A nanobody against a DUF2116 family Zn-ribbon domain-containing protein

The surface this nanobody covers is a patch of strands bearing aromatic side chains, bordered by loops rich in charged residues. It belongs to a DUF2116 family Zn-ribbon domain-containing protein from Sphingobacteriaceae. All structures and binding changes described here are computed predictions, not measurements.

Target sequence: MERFCLDCNLPLKGRADQKFCSQHCRNNYNNDHKDPQQDPVKAINKILRKNREILKKLNPDGKTKISKQHLLATGFRFDYFTHLYQNKKGNTYHFCYEYGYLSLENEEYLLVTEYKGLMISL

Starting nanobody: QVQLQESGGGLVQAGGSLRLSCAASGHTYSIAGVGWFRQAPGKEREFVGAIRLRDGSTSYADSVKDRFTISRDNAKNTVYLEMNNLKPEDTAVYYCAAAVFDFALNTEEDDYEYWGQGTQVTVSS

Modelled complex:
């Protein structure tokens, strides 16, 4: 029974376990079939950017209270953030870049915005 | 991690002017706004005005609007409160405070994480 290259579909000669007729075909096939899990930086950044845009749209004035149900309905991913901030009272804010959120009572969230504008004076 | 120090308080006659300074040190890059509050003897501390560091916009309590002006000098990490046409009811300890988060209106004390120790302003009749 004839076997074919997975990339160019030409007949294969040689070893029974050979899947490609050349290194070029192997490289081209692997590039075309890249798994997102093989580039986790791009996958995570896409989630973080989406989270950032959601928070930005929901919080145009810099302080907004919103239900968890409403935030979930936007497709927000609570487990993806860039950094944390803990204030003196022990409240921990999660941030997707400059837009942040704090868990409140009764499944609500406080949306906040940070500004890092004094770096110029250093 | 942020320290605030007020200066410029003192005794002034009614109708006079005074400029307060709020010098910030430490991790000042984390500050989004500076507010001024005041507390007269026997009264609760009240909002006076604030400046948003992102765009320089300001807001004021009705009682001081048109008489007080907030400005800043980024090179010195300092915010000013210029008080004009002072009245005896302006007598109080004045505090500056720094907010970490960028709110459109920062009138609530709970929005400010860092506080100075205060400077006394006394307006005589």
């Amino acid at each position: 029974m004839e076997r074919f290259c997975l990339d160019c579909n030409l007949p294969l000669k040689g070893r029974a376990d050979q899947k490609f007729c050349s290194q070029h075909c192997r490289n081209n096939y692997n590039n075309d079939h890249k798994d997102p899990q093989q580039d986790p930086v791009k996958a995570i950044n896409k989630i973080l950017r989406k989270n950032r845009e959601i928070l930005k749209k929901l919080n145009p004035d810099g302080k907004t209270k919103i239900s968890k149900q409403h935030l979930l309905a936007t497709g927000f991913r609570f487990d993806y953030f860039t950094h944390l901030y803990q204030n003196k009272k022990g409240n921990t804010y999660h941030f997707c870049y400059e837009y942040g959120y704090l868990s409140l009572e009764n499944e609500e969230y406080l949306l906040v915005t940070e500004y890092k504008g004094l770096m110029i004076s250093l | 991690q942020v320290q605030l120090q007020e200066s410029g308080g003192g005794l002034v006659q009614a109708g006079g002017s005074l400029r307060l300074s709020c010098a910030a040190s430490g991790h000042t890059y984390s500050i989004a706004g500076v507010g001024w509050f005041r507390q007269a003897p026997g009264k609760e501390r009240e909002f006076v005005g604030a400046i948003r560091l992102r765009d320089g916009s300001t807001s004021y309590a009705d009682s001081v609007k048109d008489r007080f002006t907030i400005s800043r000098d980024n090179a010195k990490n300092t915010v000013y409160l210029e008080m004009n046409n002072l009245k005896p009811e302006d007598t109080a300890v004045y505090y500056c405070a720094a907010a970490v988060f960028d709110f459109a209106l920062n009138t609530e004390e709970d929005d400010y994480e860092y506080w100075g120790q205060g400077t006394q302003v006394t307006v005589s009749s």

Numbering runs sequentially along each chain, without an antibody scheme. At the start, the binder's CDR3 loop supplies most contacts, reaching across the strands from target D61 to K88. Each design is compared with the baseline, the best design so far, and its swaps carry forward only if it improves on that baseline.

Introduced into the starting nanobody, V100->Q, A104->L and Y114->F produce a predicted loss in binding. In CDR3, Q100 adds a hydrogen bond to target Y85 and L104 keeps alanine's contacts with target D61, but F114 only grazes target K88, where tyrosine packed. The looser contact or the cost of desolvating glutamine may outweigh the new bond.

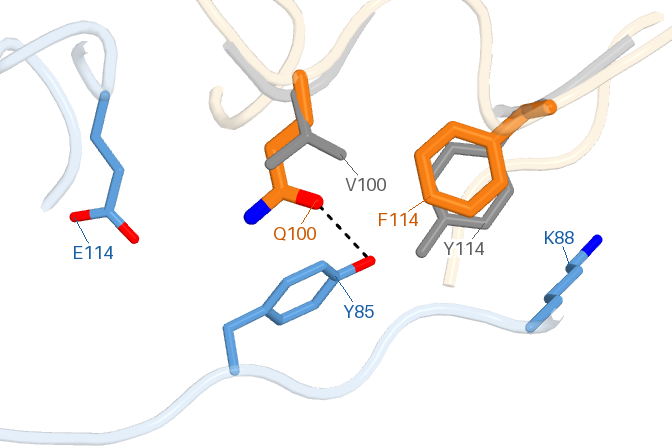
V100->Q and Y114->F near target Y85, K88 and E114, with old side chains gray, new ones orange and target residues blue. Each close-up shows one of several predicted models, with close polar atoms joined by dashes; only those that persist from model to model count as bonds in the text.

The variant with Y29->G, L53->W and F103->I is predicted to bind better. G29 in CDR1 forms a backbone hydrogen bond with target G117, and W53 in CDR2 rests against target Y115, which leucine hardly reached. In CDR3, residue 103 moves from target G62 to K63, while D102 loses contact with Y115. Tryptophan's broad ring plausibly suits the tyrosine, but no single swap can take the credit. All three enter the baseline.

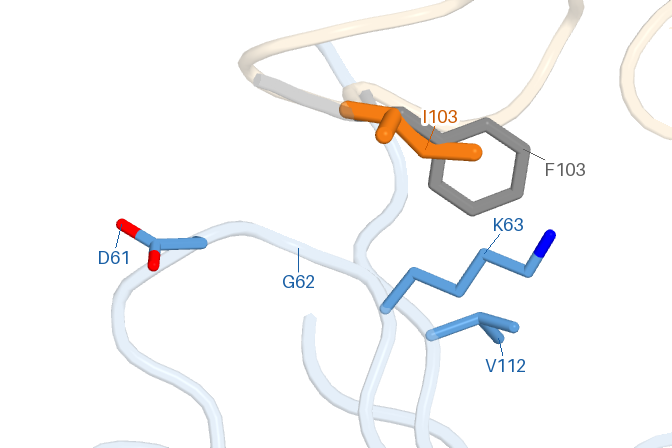
F103->I near target D61, G62, K63 and V112.

The F101->V swap severely compromises predicted affinity. This CDR3 phenylalanine lies against target Y85, Y93, F95, V112 and T113. Valine keeps all but T113, yet the pose shifts and binder A104 loses its backbone bond to target D61. A small branched side chain apparently cannot replace a ring in this aromatic cluster.

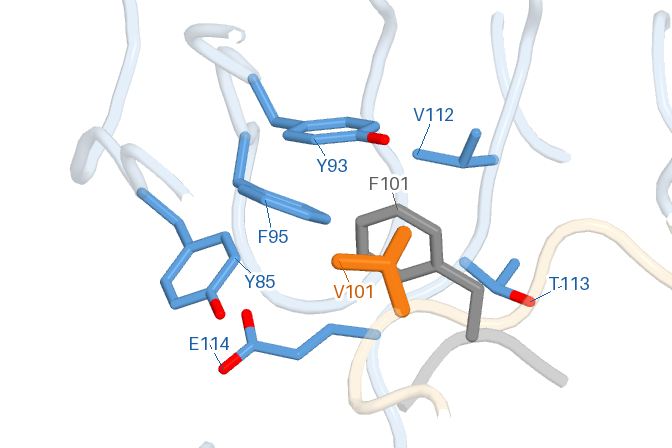
F101->V among target Y85, Y93, F95, V112 and T113.

Made together, I31->T, F101->Y and A104->H produce a large loss in computed binding. In the baseline, I31 of CDR1 skims target Y115, F101 occupies the aromatic cluster and A104 bonds to target D61. The variant cannot be placed reliably on the target, so there are no new contacts to explain the loss.

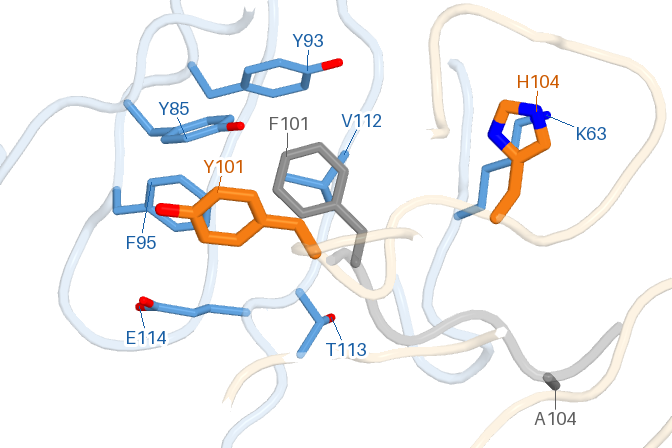
F101->Y and A104->H with target K63, Y85, Y93 and F95.

The I103->H variant is expected to bind about as well as the baseline. Isoleucine contacts target K63, whereas histidine spreads over D61, G62 and K63. Hydrogen bonds from binder A104 to target D61 and from binder E113 to target Y85 disappear, perhaps cancelling the wider contact. Isoleucine stays.

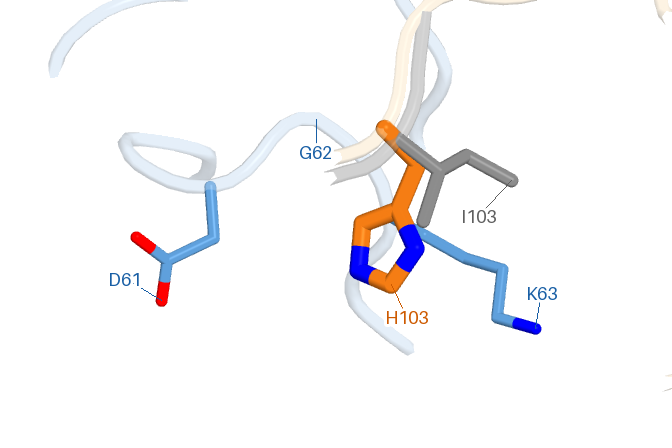
I103->H beside target D61, G62 and K63.

The G29->S swap spares predicted affinity. Serine gives up glycine's backbone bond to target G117 and merely brushes K116, suggesting that this CDR1 bond contributes little. Glycine stays.

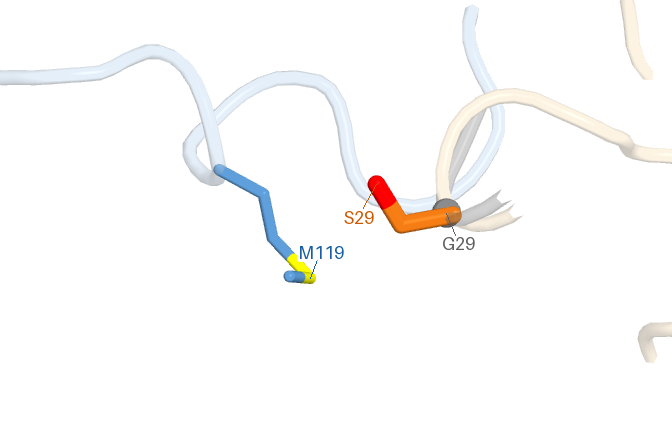
G29->S with target M119.

Introduced into the baseline, S30->R produces a gain in predicted binding. Serine in CDR1 scarcely reaches target G117, but arginine lies against Y85 and I120 and forms a salt bridge with E114 of the target. Its long stem and positive tip seem well matched to a site with both nonpolar surface and an acid. R30 is carried forward.

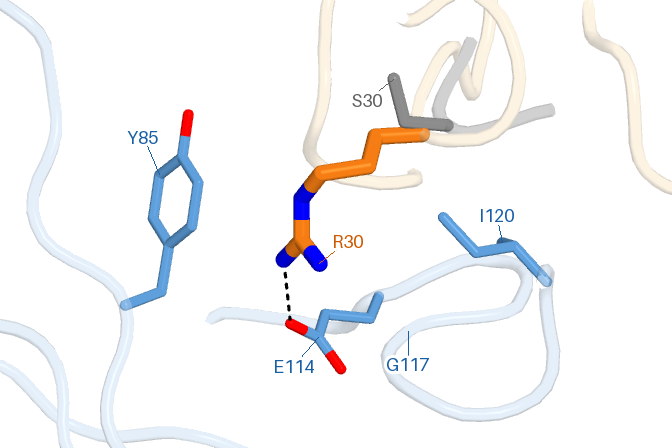
S30->R among target Y85, E114, G117 and I120.

The variant with G29->Y, W53->L and E113->D is predicted to bind worse. Y29 makes a backbone bond to target G117, which glycine no longer makes in this baseline. However, L53 largely withdraws from target Y115, and in CDR3, D113 trades glutamate's contacts with target Y85, N87 and K88 for a glancing touch on K88. Either retreat could contribute.

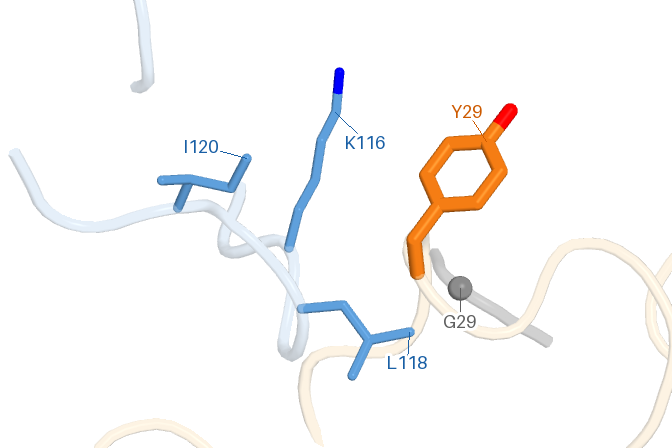
G29->Y near target K116, L118 and I120.

The F101->L swap sharply lowers modelled affinity. Leucine holds target Y93 and V112 but loses Y85, F95 and T113, and a new salt bridge from binder D110 to target K89 does not compensate. The cluster appears to need phenylalanine's flat shape as well as its hydrophobicity.

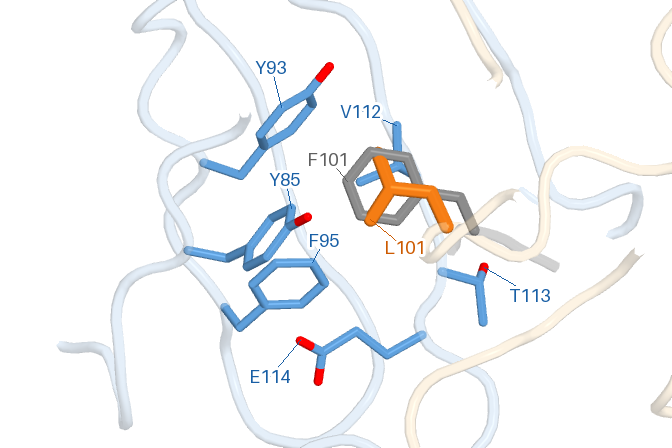
F101->L among target Y85, Y93, F95, V112 and T113.

Placed in the baseline, A104->K yields a gain in computed binding. Like alanine, this CDR3 lysine touches target D61 and shares a backbone hydrogen bond with it, so the contacts do not explain the gain. A positive charge near the aspartate may help, although no salt bridge appears. K104 joins the baseline.

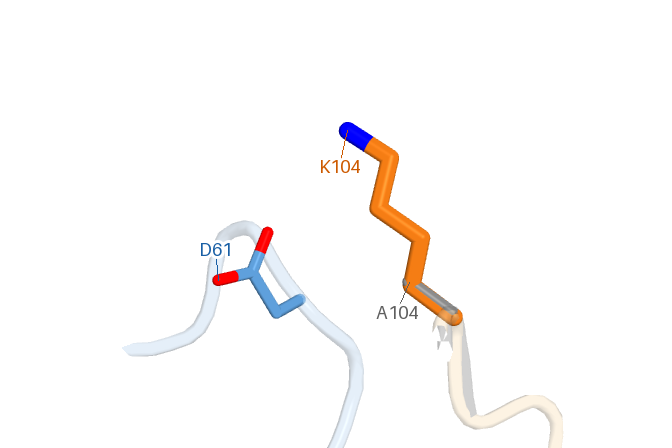
A104->K beside target D61.

The D102->F variant is expected to bind far worse. This CDR3 position keeps its packing and backbone bond with target T113. Elsewhere, binder R54 loses a hydrogen bond to the backbone of target E114, and binder R30 leaves target I120. A bulky neutral ring may unsettle the surrounding loops.

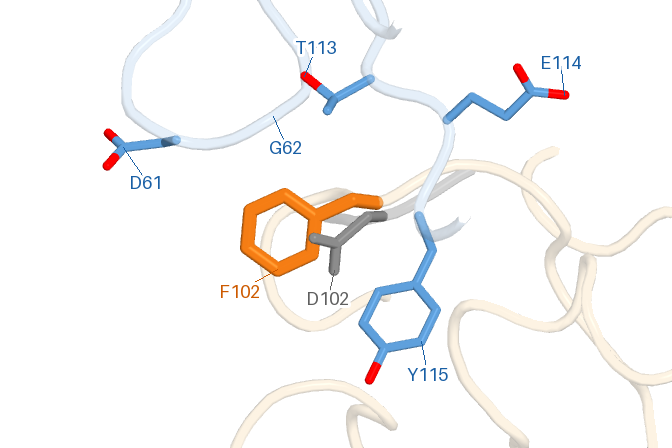
D102->F near target G62, T113, E114 and Y115.

The I103->T swap compromises predicted affinity. Threonine leaves target K63 to touch G62 and hydrogen bond to the backbone of D61. Binder D110 gains a salt bridge with target K89, while binder R54 loses its bond to target E114. The new polar contacts seem a poor exchange for that bond and the K63 packing that isoleucine and histidine both provide.

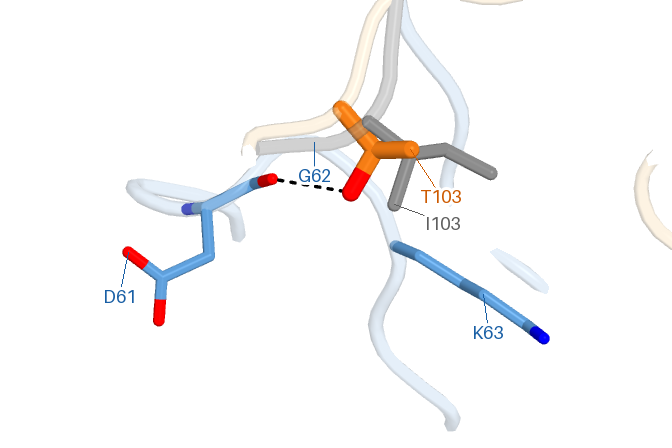
I103->T beside target D61, G62 and K63.

Introduced into the baseline, D102->E produces a large predicted loss in binding. Glutamate keeps the charge and the contacts with target T113, and even adds Y115, but binder R54 again loses its bond to target E114. Charge alone is evidently insufficient, and side-chain length seems to matter.

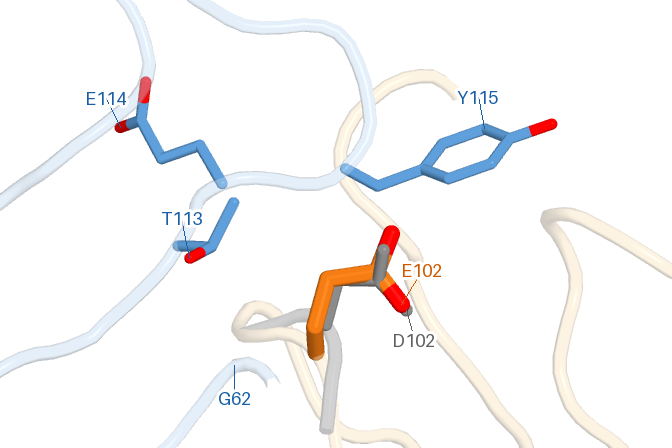
D102->E near target G62, T113, E114 and Y115.

The D102->M variant is predicted to bind far worse. Methionine retains target T113 and adds G62 and Y115, yet binder R30, R54 and I103 lose their respective contacts with target I120, E114 and K63. All three replacements for D102 are larger and cost the R54 bond, which suggests that the compact aspartate helps organize the binder's loops.

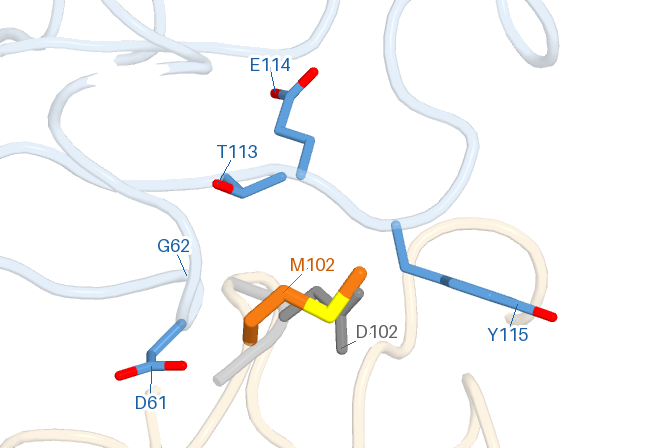
D102->M near target D61, G62, T113, E114 and Y115.

Together, F101->S, I103->V and D111->E greatly reduce computed affinity. With these CDR3 swaps the nanobody adopts a different pose. S101 abandons the aromatic cluster to hydrogen bond with target K88, V103 leaves target K63 and grazes Y115, and E111 exchanges the K63 salt bridge for a hydrogen bond to target Y85. Losing the ring is a likely cause, given the single swaps at 101, but this design does not isolate it.

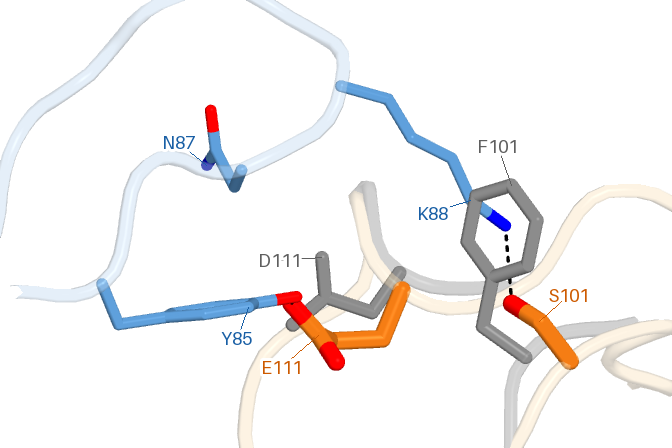
F101->S and D111->E near target Y85, N87 and K88, with the old binder laid onto the new pose.

Made in the baseline, Y114->I produces no net change in predicted binding. At the end of CDR3, isoleucine only skims target K88, where tyrosine packed, and binder E113 shifts from target N87 and K88 toward Y85. This edge of the interface seems tolerant of rearrangement. Tyrosine stays.

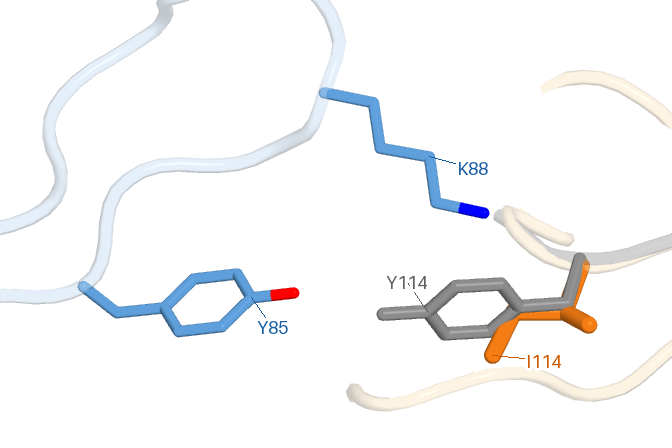
Y114->I near target Y85 and K88.

The E113->D variant is expected to bind about equally well. The shorter acid gives up target Y85 and N87, leaving a backbone hydrogen bond with K88. The earlier loss with G29->Y, W53->L and E113->D therefore probably involves the other swaps, although the baseline has since changed. Glutamate stays.

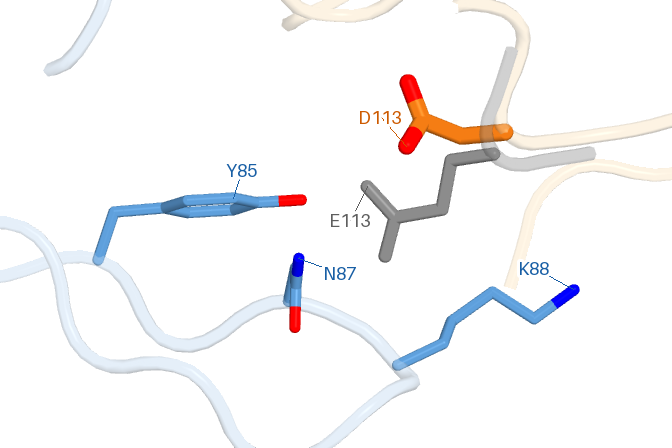
E113->D near target Y85, N87 and K88.

The best design carries Y29->G, S30->R, L53->W, F103->I and A104->K. It is predicted to bind far better than the starting nanobody, through a confidently modelled interface.

Final nanobody: QVQLQESGGGLVQAGGSLRLSCAASGHTGRIAGVGWFRQAPGKEREFVGAIRWRDGSTSYADSVKDRFTISRDNAKNTVYLEMNNLKPEDTAVYYCAAAVFDIKLNTEEDDYEYWGQGTQVTVSS

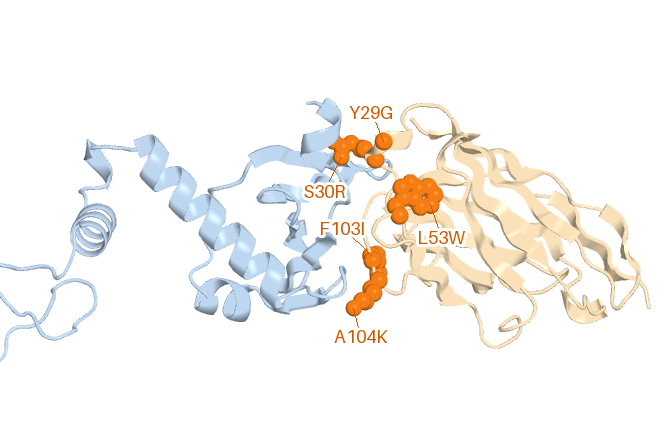
The final complex, with the target pale blue, the binder pale orange and side chains that differ from the start as orange spheres.

For this target, the predictions favor a binder built around phenylalanine at 101, set against target Y85, Y93, F95 and V112, and aspartate at 102, with its backbone paired to target T113. Around that core they favor arginine at 30 reaching target E114, lysine at 104 beside target D61, and a side chain at 103, such as isoleucine or histidine, that lies against target K63. Tryptophan at 53 against target Y115 looks useful, though the evidence comes only from combined swaps. Binder positions 29, 113 and 114 tolerate some change. The swaps to avoid are smaller aliphatic residues at 101, threonine at 103, and larger side chains at 102, even one that keeps the charge.